# Editing a nanobody against a bacterial MaoC-like dehydratase domain protein

The target is a bacterial protein annotated as "N-terminal of MaoC-like dehydratase domain-containing protein", and the binder is a 124-residue nanobody.

Target sequence: MKAMPPLEEITALAGHQFPGGRYKIEHWENYLLTGCTGGEVLPNNMVHPVAMFHVPIRGANTSIAEMFELGQAESDLSIIPEYYDWEMFEPLIEEVTYDITGKIVTAERRQNDLGQTYDWLQFCFEMRTPDNTLSARVTMAWQFTRNLL

Starting nanobody: QVQLVESGGGLVQAGGSLRLSCAASGFTVSDYAIGWYRQAPGKQRELVAAISPERIRYYGDSVKGRFTISRGNAKNTVYLQMNSLSVEDTAVYYCARSDNYNYNLFLEELYNYWGQGTQVTVSS

Predicted structure:
Amino acid sequence: MKAMPPLEEITALAGHQFPGGRYKIEHWENYLLTGCTGGEVLPNNMVHPVAMFHVPIRGANTSIAEMFELGQAESDLSIIPEYYDWEMFEPLIEEVTYDITGKIVTAERRQNDLGQTYDWLQFCFEMRTPDNTLSARVTMAWQFTRNLL
Amino acid sequence: QVQLVESGGGLVQAGGSLRLSCAASGFTVSDYAIGWYRQAPGKQRELVAAISPERIRYYGDSVKGRFTISRGNAKNTVYLQMNSLSVEDTAVYYCARSDNYNYNLFLEELYNYWGQGTQVTVSS
């Protein structure tokens, strides 16, 4: 059982930037992702939105495990996804190399209705075309539960 | 019977905010893609925002960053929060439902049911 991290370590995460990077969604990847949803391939080389689960995180050169470590997760089971907010501003297109950025926007210590402490971390990832046009944004909020005695 | 009823329109000064509501009856809003379209006089109808059953949100280029679509399942209602309004936002706003989930919600032809519209007028 891990001790609760000091509040200052959690609040300092606000503004943390991931390395960022580039990601190209190839046709074979989109074909397989689309097939796994049971959906039909979209017209005009459009990428199925399900790609928003992994592409922003991988393209920002981070991982679920690293995000858990940043928030000092007690275990993999101690994280409660509060929400995912996917915003599409233009269709995602196969074979386009997207510039991807990611950061922690907010990091706060909170109490739920039962008085239990958790740390609330809000991550934001953005995908841009090479001409710097914002195509999509993912905002996710996770609760890092602090199940202390 | 499927119905979509828009409300919350009116006159607002530039820079102001309004919230539109689309009350649905005859179906559950969370089961369908719901969109907001607008049409200014003499203009083609254009997408403002849409929300999928999975809560993927879509925005027209002219409104991104200023407008937010959301869904209130308890009230079976879809909302459009409009901030930083300008005179170019003056239009009749229509709520629409799509039966086809091909995930290209930018396409107007996917929407099968339309409300009667609510007027939004932005004064300078």

Every structure and binding outcome here comes from computation rather than measurement. Residues are numbered sequentially along each chain, without an antibody numbering scheme.

The site spans a target strand, D85 to M88, the following loop, F89 to P91, and a nearby patch around M46, H48 and P49. In the binder's CDR2 loop, R57 and Y59 form backbone hydrogen bonds with the strand, R57 makes salt bridges to D85 and E87, and I56 rests against P49 and W86. CDR3 contributes Y103, N104 and F106.

Each variant is made from the template, meaning the best design so far.

## Y58F/F106I

With Y58F/F106I, predicted binding deteriorates sharply. In the template, binder Y58 lies against target M88, and F106 covers M88 through P91. The edits remove a hydroxyl from one and an aromatic ring from the other. The variant cannot be placed reliably on the target, and the two effects cannot be separated.

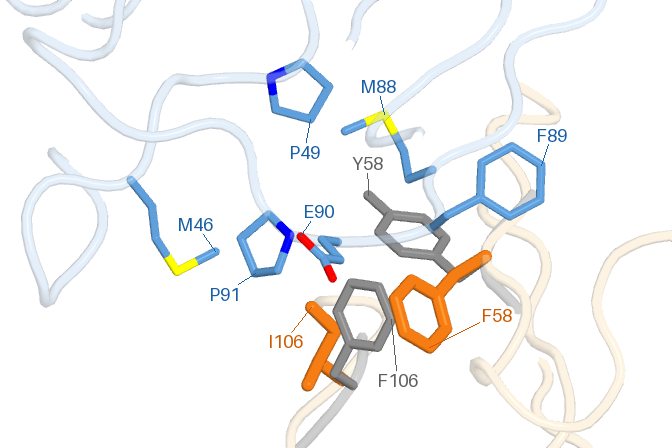
Y58F/F106I laid onto the template's pose near target M88 to P91, with old side chains in gray, new ones in orange and target residues in blue. Dashes in these pictures mark polar contacts in a single prediction; only those that persist from model to model count as bonds in the text.

## F106M

The F106M edit severely compromises predicted affinity, and no dependable binding mode emerges. Methionine is hydrophobic but flexible, so the target's M88 to P91 stretch probably needs the broad, rigid face of a ring.

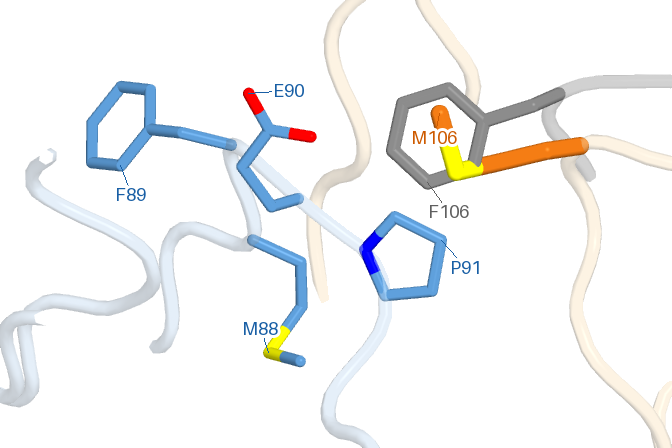
F106M beside target M88, F89, E90 and P91.

## Y103G

With Y103G, the binder is predicted to hold the target more tightly. The tyrosine leans on target H48 and P49, which glycine only grazes. The binder shifts: its E54 and I56 reach target F53 and I56 gains M88, while N104 leaves M46 and F106 leaves F89. Removing the bulky ring may let CDR2 settle more snugly. This variant becomes the template.

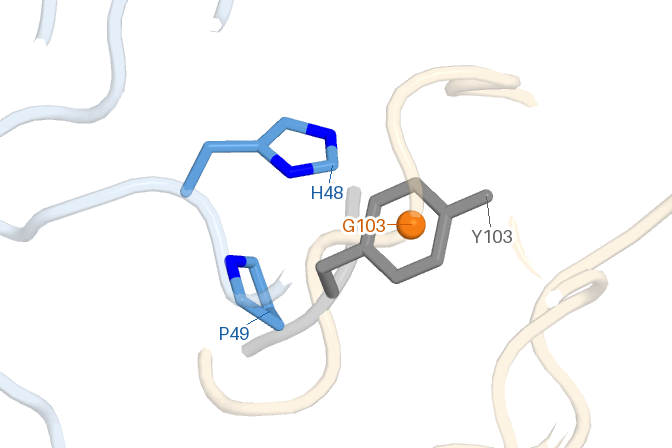
Y103G beside target H48 and P49.

## I56N/L107R

For the binder carrying I56N/L107R, modelled association is strongly disfavored, with no convincing pose. Binder I56 sits among target P49, F53, W86 and M88, while L107 in CDR3 meets P43 and M46. Both edits put polar groups against nonpolar surfaces, and either could explain the loss.

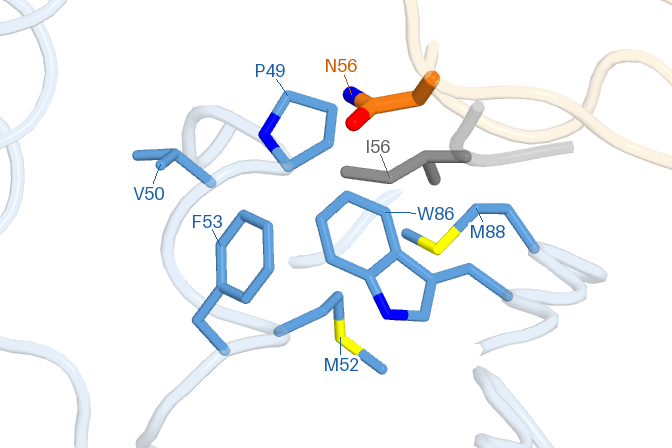
I56N among target P49, F53, W86 and M88.

## F106W/L107Y

The binder with F106W/L107Y is a stronger predicted hit than the template. Tryptophan keeps phenylalanine's contacts with target M46, M88 and P91 and extends to F89 and E90. Tyrosine still rests on M46, but trades leucine's contact with P43 for a hydrogen bond to N44.

The wider ring and new bond plausibly outweigh the packing lost elsewhere, between binder E54, I56 and Y58 and target F53, M88 and F89, respectively. Both edits carry forward.

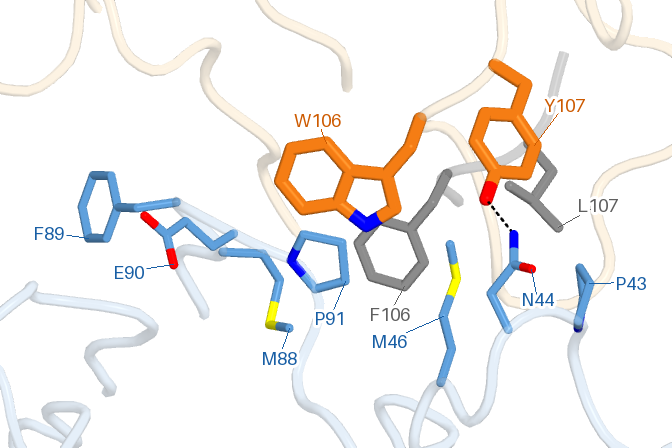
F106W/L107Y with target P43, N44, M46 and M88 to P91.

## R57K/Y101P

R57K/Y101P: computed binding deteriorates, so the template stays. Lysine preserves arginine's salt bridge to target D85 and its backbone hydrogen bonds with W86 and M88. In CDR3, Y101 brushes target P49, whereas proline makes no lasting contact. These small differences do not explain the decline.

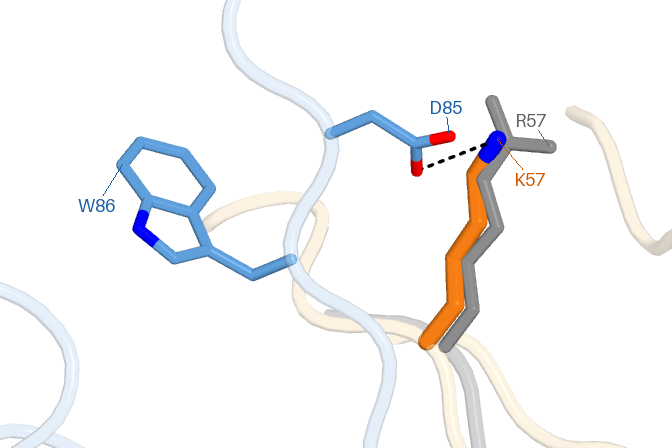
R57K beside target D85 and W86.

## W106F

The W106F edit greatly weakens expected affinity. Phenylalanine still covers target M88 through P91 but loses M46. Because binder Y107 stays in place, this reversal isolates the value of tryptophan in this template. Its larger ring system probably helps by bridging M46 and the neighboring stretch.

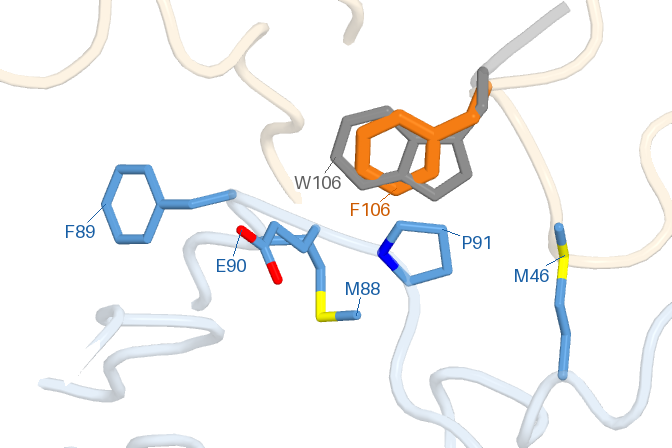
W106F with target M46 and M88 to P91.

## Y101P

With Y101P alone, the binder is predicted to bind far less tightly. Only a glancing contact with target P49 disappears, so the cost may lie in how proline restricts the CDR3 backbone. The milder decline with R57K/Y101P suggests that lysine was not the problem in that pair.

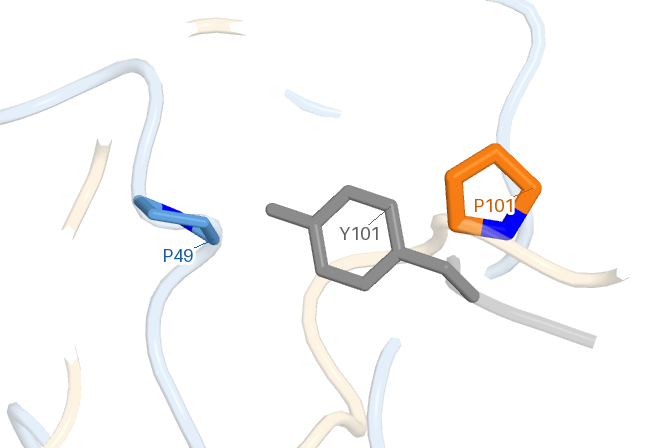
Y101P near target P49.

## R55G/R57K/L110Q

For the binder carrying R55G/R57K/L110Q, predicted association is favored over the template. Binder position 55 in CDR2 skims target W86 before and after. K57 retains the D85 salt bridge and the backbone pairing, and position 110 in CDR3 has no persistent target contact with either side chain. The contacts leave the gain unexplained, and no single edit can take the credit. All three join the template.

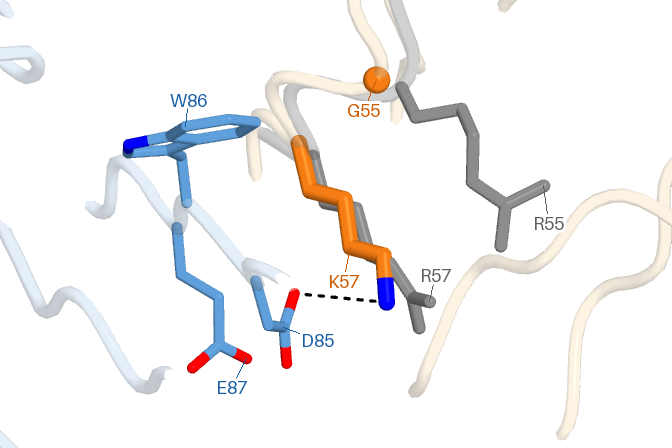
R55G and R57K beside target D85, W86 and E87.

## I56W/K57V/N102L

The binder with I56W/K57V/N102L is a much weaker predicted hit and has no trustworthy pose. Tryptophan may overfill the space I56 occupies among target P49, F53, W86 and M88. Valine cannot replace lysine's salt bridge to D85, and leucine removes a polar CDR3 side chain that lies against target L42. Any of these could contribute.

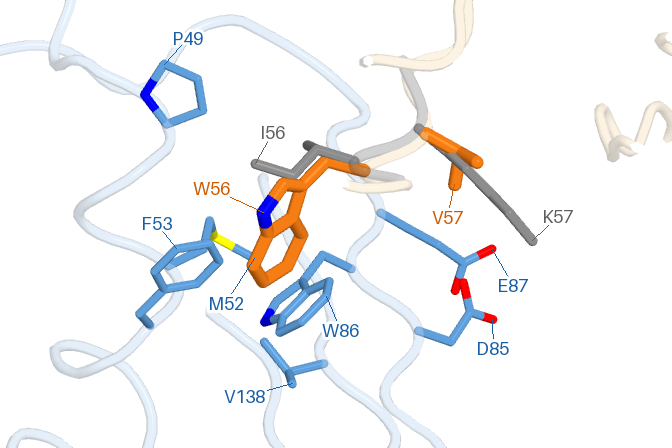
I56W and K57V laid onto the template's pose near target P49, F53, D85 and W86.

## D31G/K57R

D31G/K57R: modelled binding falls below the template's. Binder position 31 in CDR1 has no stable contact with the target in either form, and arginine makes the same salt bridge and backbone bonds as lysine. The result fits a preference for lysine at 57, but the contacts offer no reason, and D31G could be responsible.

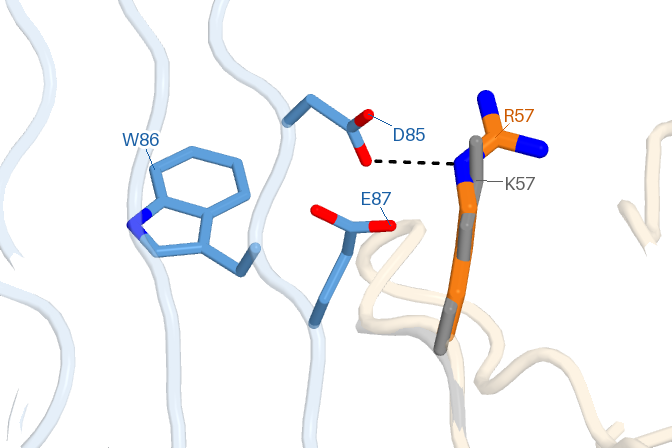
K57R beside target D85, W86 and E87.

## K57R/Y59F/N104R

The K57R/Y59F/N104R edits heavily compromise predicted affinity, and the binder adopts a different pose. Its positions 57 and 59 lose their backbone bonds to the target strand, along with the D85 salt bridge and Y59's packing against E87 and F89. Where N104 rests on target L42, R104 forms a salt bridge with D99. That pairing apparently cannot replace the original interface, though which edit drives the move is unclear.

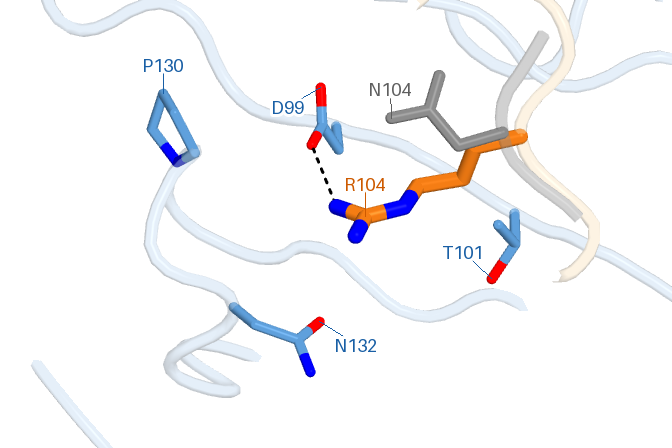
N104R near target D99, T101, P130 and N132, with the old binder laid onto the new pose.

## Y58F/W106V/Y107V

With Y58F/W106V/Y107V, the binder is expected to bind far more loosely. It again changes pose, with F58 against target N112 and D113, V106 just reaching that region, and V107 without a steady partner. Small valines probably cannot reproduce W106's broad packing, and the hydrogen bond to target N44 is gone. Y58, only lightly engaged in the template, changes too, so its share is unknown.

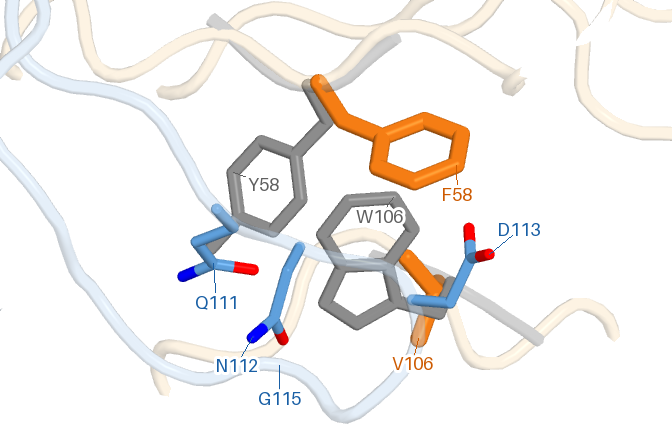
W106V and Y58F near target Q111, N112, D113 and G115, with the old binder laid onto the new pose.

## Y101L

For the binder carrying Y101L, computed association is disfavored. The faint contact with target P49 vanishes, and binder N102 swaps packing on L42 for a backbone hydrogen bond to H48. Since both leucine and proline fare worse, tyrosine may help shape CDR3 despite scarcely meeting the target.

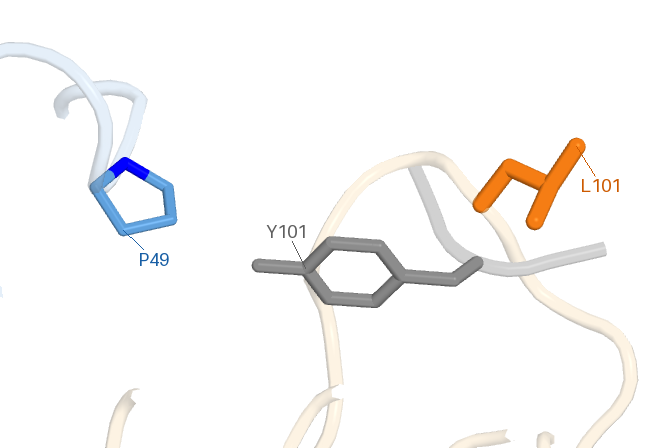
Y101L near target P49.

## G103P

The binder with G103P is a far weaker predicted hit. Proline presses against target L42, H48 and P49, where glycine makes only light contact, and binder N102 loses L42. Tyrosine and proline both touch the target more than glycine does yet do worse, suggesting that this position needs small size or backbone freedom.

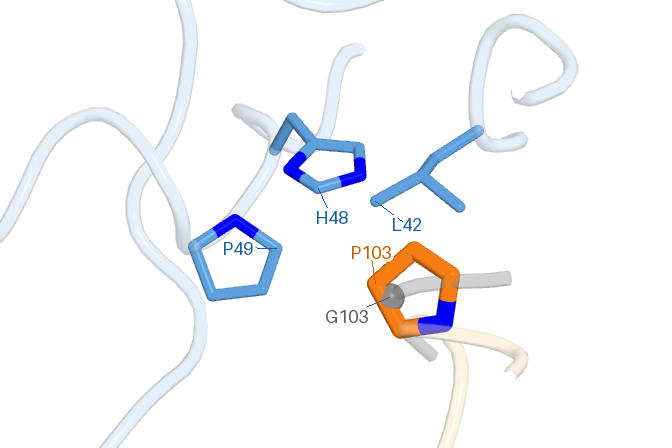
G103P beside target L42, H48 and P49.

## The resulting design

The best design is the R55G/R57K/L110Q variant, which also inherits Y103G and F106W/L107Y. Its predicted binding is far better than the starting nanobody's, and its interface is modelled with confidence.

Final sequence: QVQLVESGGGLVQAGGSLRLSCAASGFTVSDYAIGWYRQAPGKQRELVAAISPEGIKYYGDSVKGRFTISRGNAKNTVYLQMNSLSVEDTAVYYCARSDNYNGNLWYEEQYNYWGQGTQVTVSS

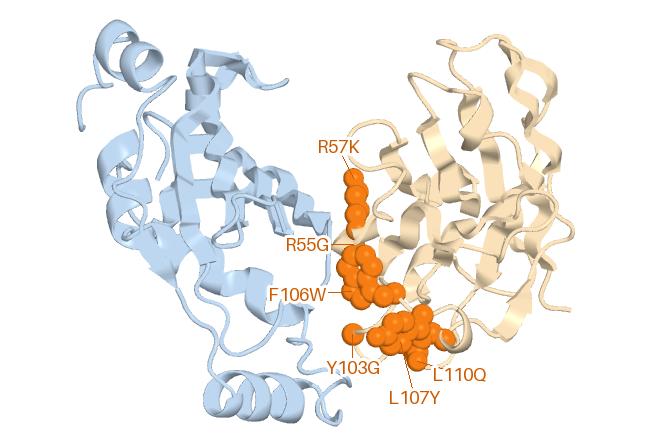
The final complex, with the target in pale blue, the binder in pale orange and side chains that differ from the start as orange spheres.

## What this target wants

The predictions favor a CDR2 that pairs with the backbone of target W86 and M88 through binder positions 57 and 59. The best design has lysine at 57 facing target D85, tyrosine at 59 against E87 and F89, and a medium-sized hydrophobic residue, I56, among P49, F53, W86 and M88.

In CDR3, they favor tryptophan at 106, spanning target M46 and M88 to P91, accompanied by a tyrosine at 107 that hydrogen bonds to N44. They also favor glycine at 103 and tyrosine at 101, perhaps for loop shape.

Single edits argue against smaller side chains at 106, proline or leucine at 101, and proline or tyrosine at 103. Polar or oversized residues at 56, loss of charge at 57, and arginine at 104 or 107 also look unfavorable, though that evidence comes only from combined edits.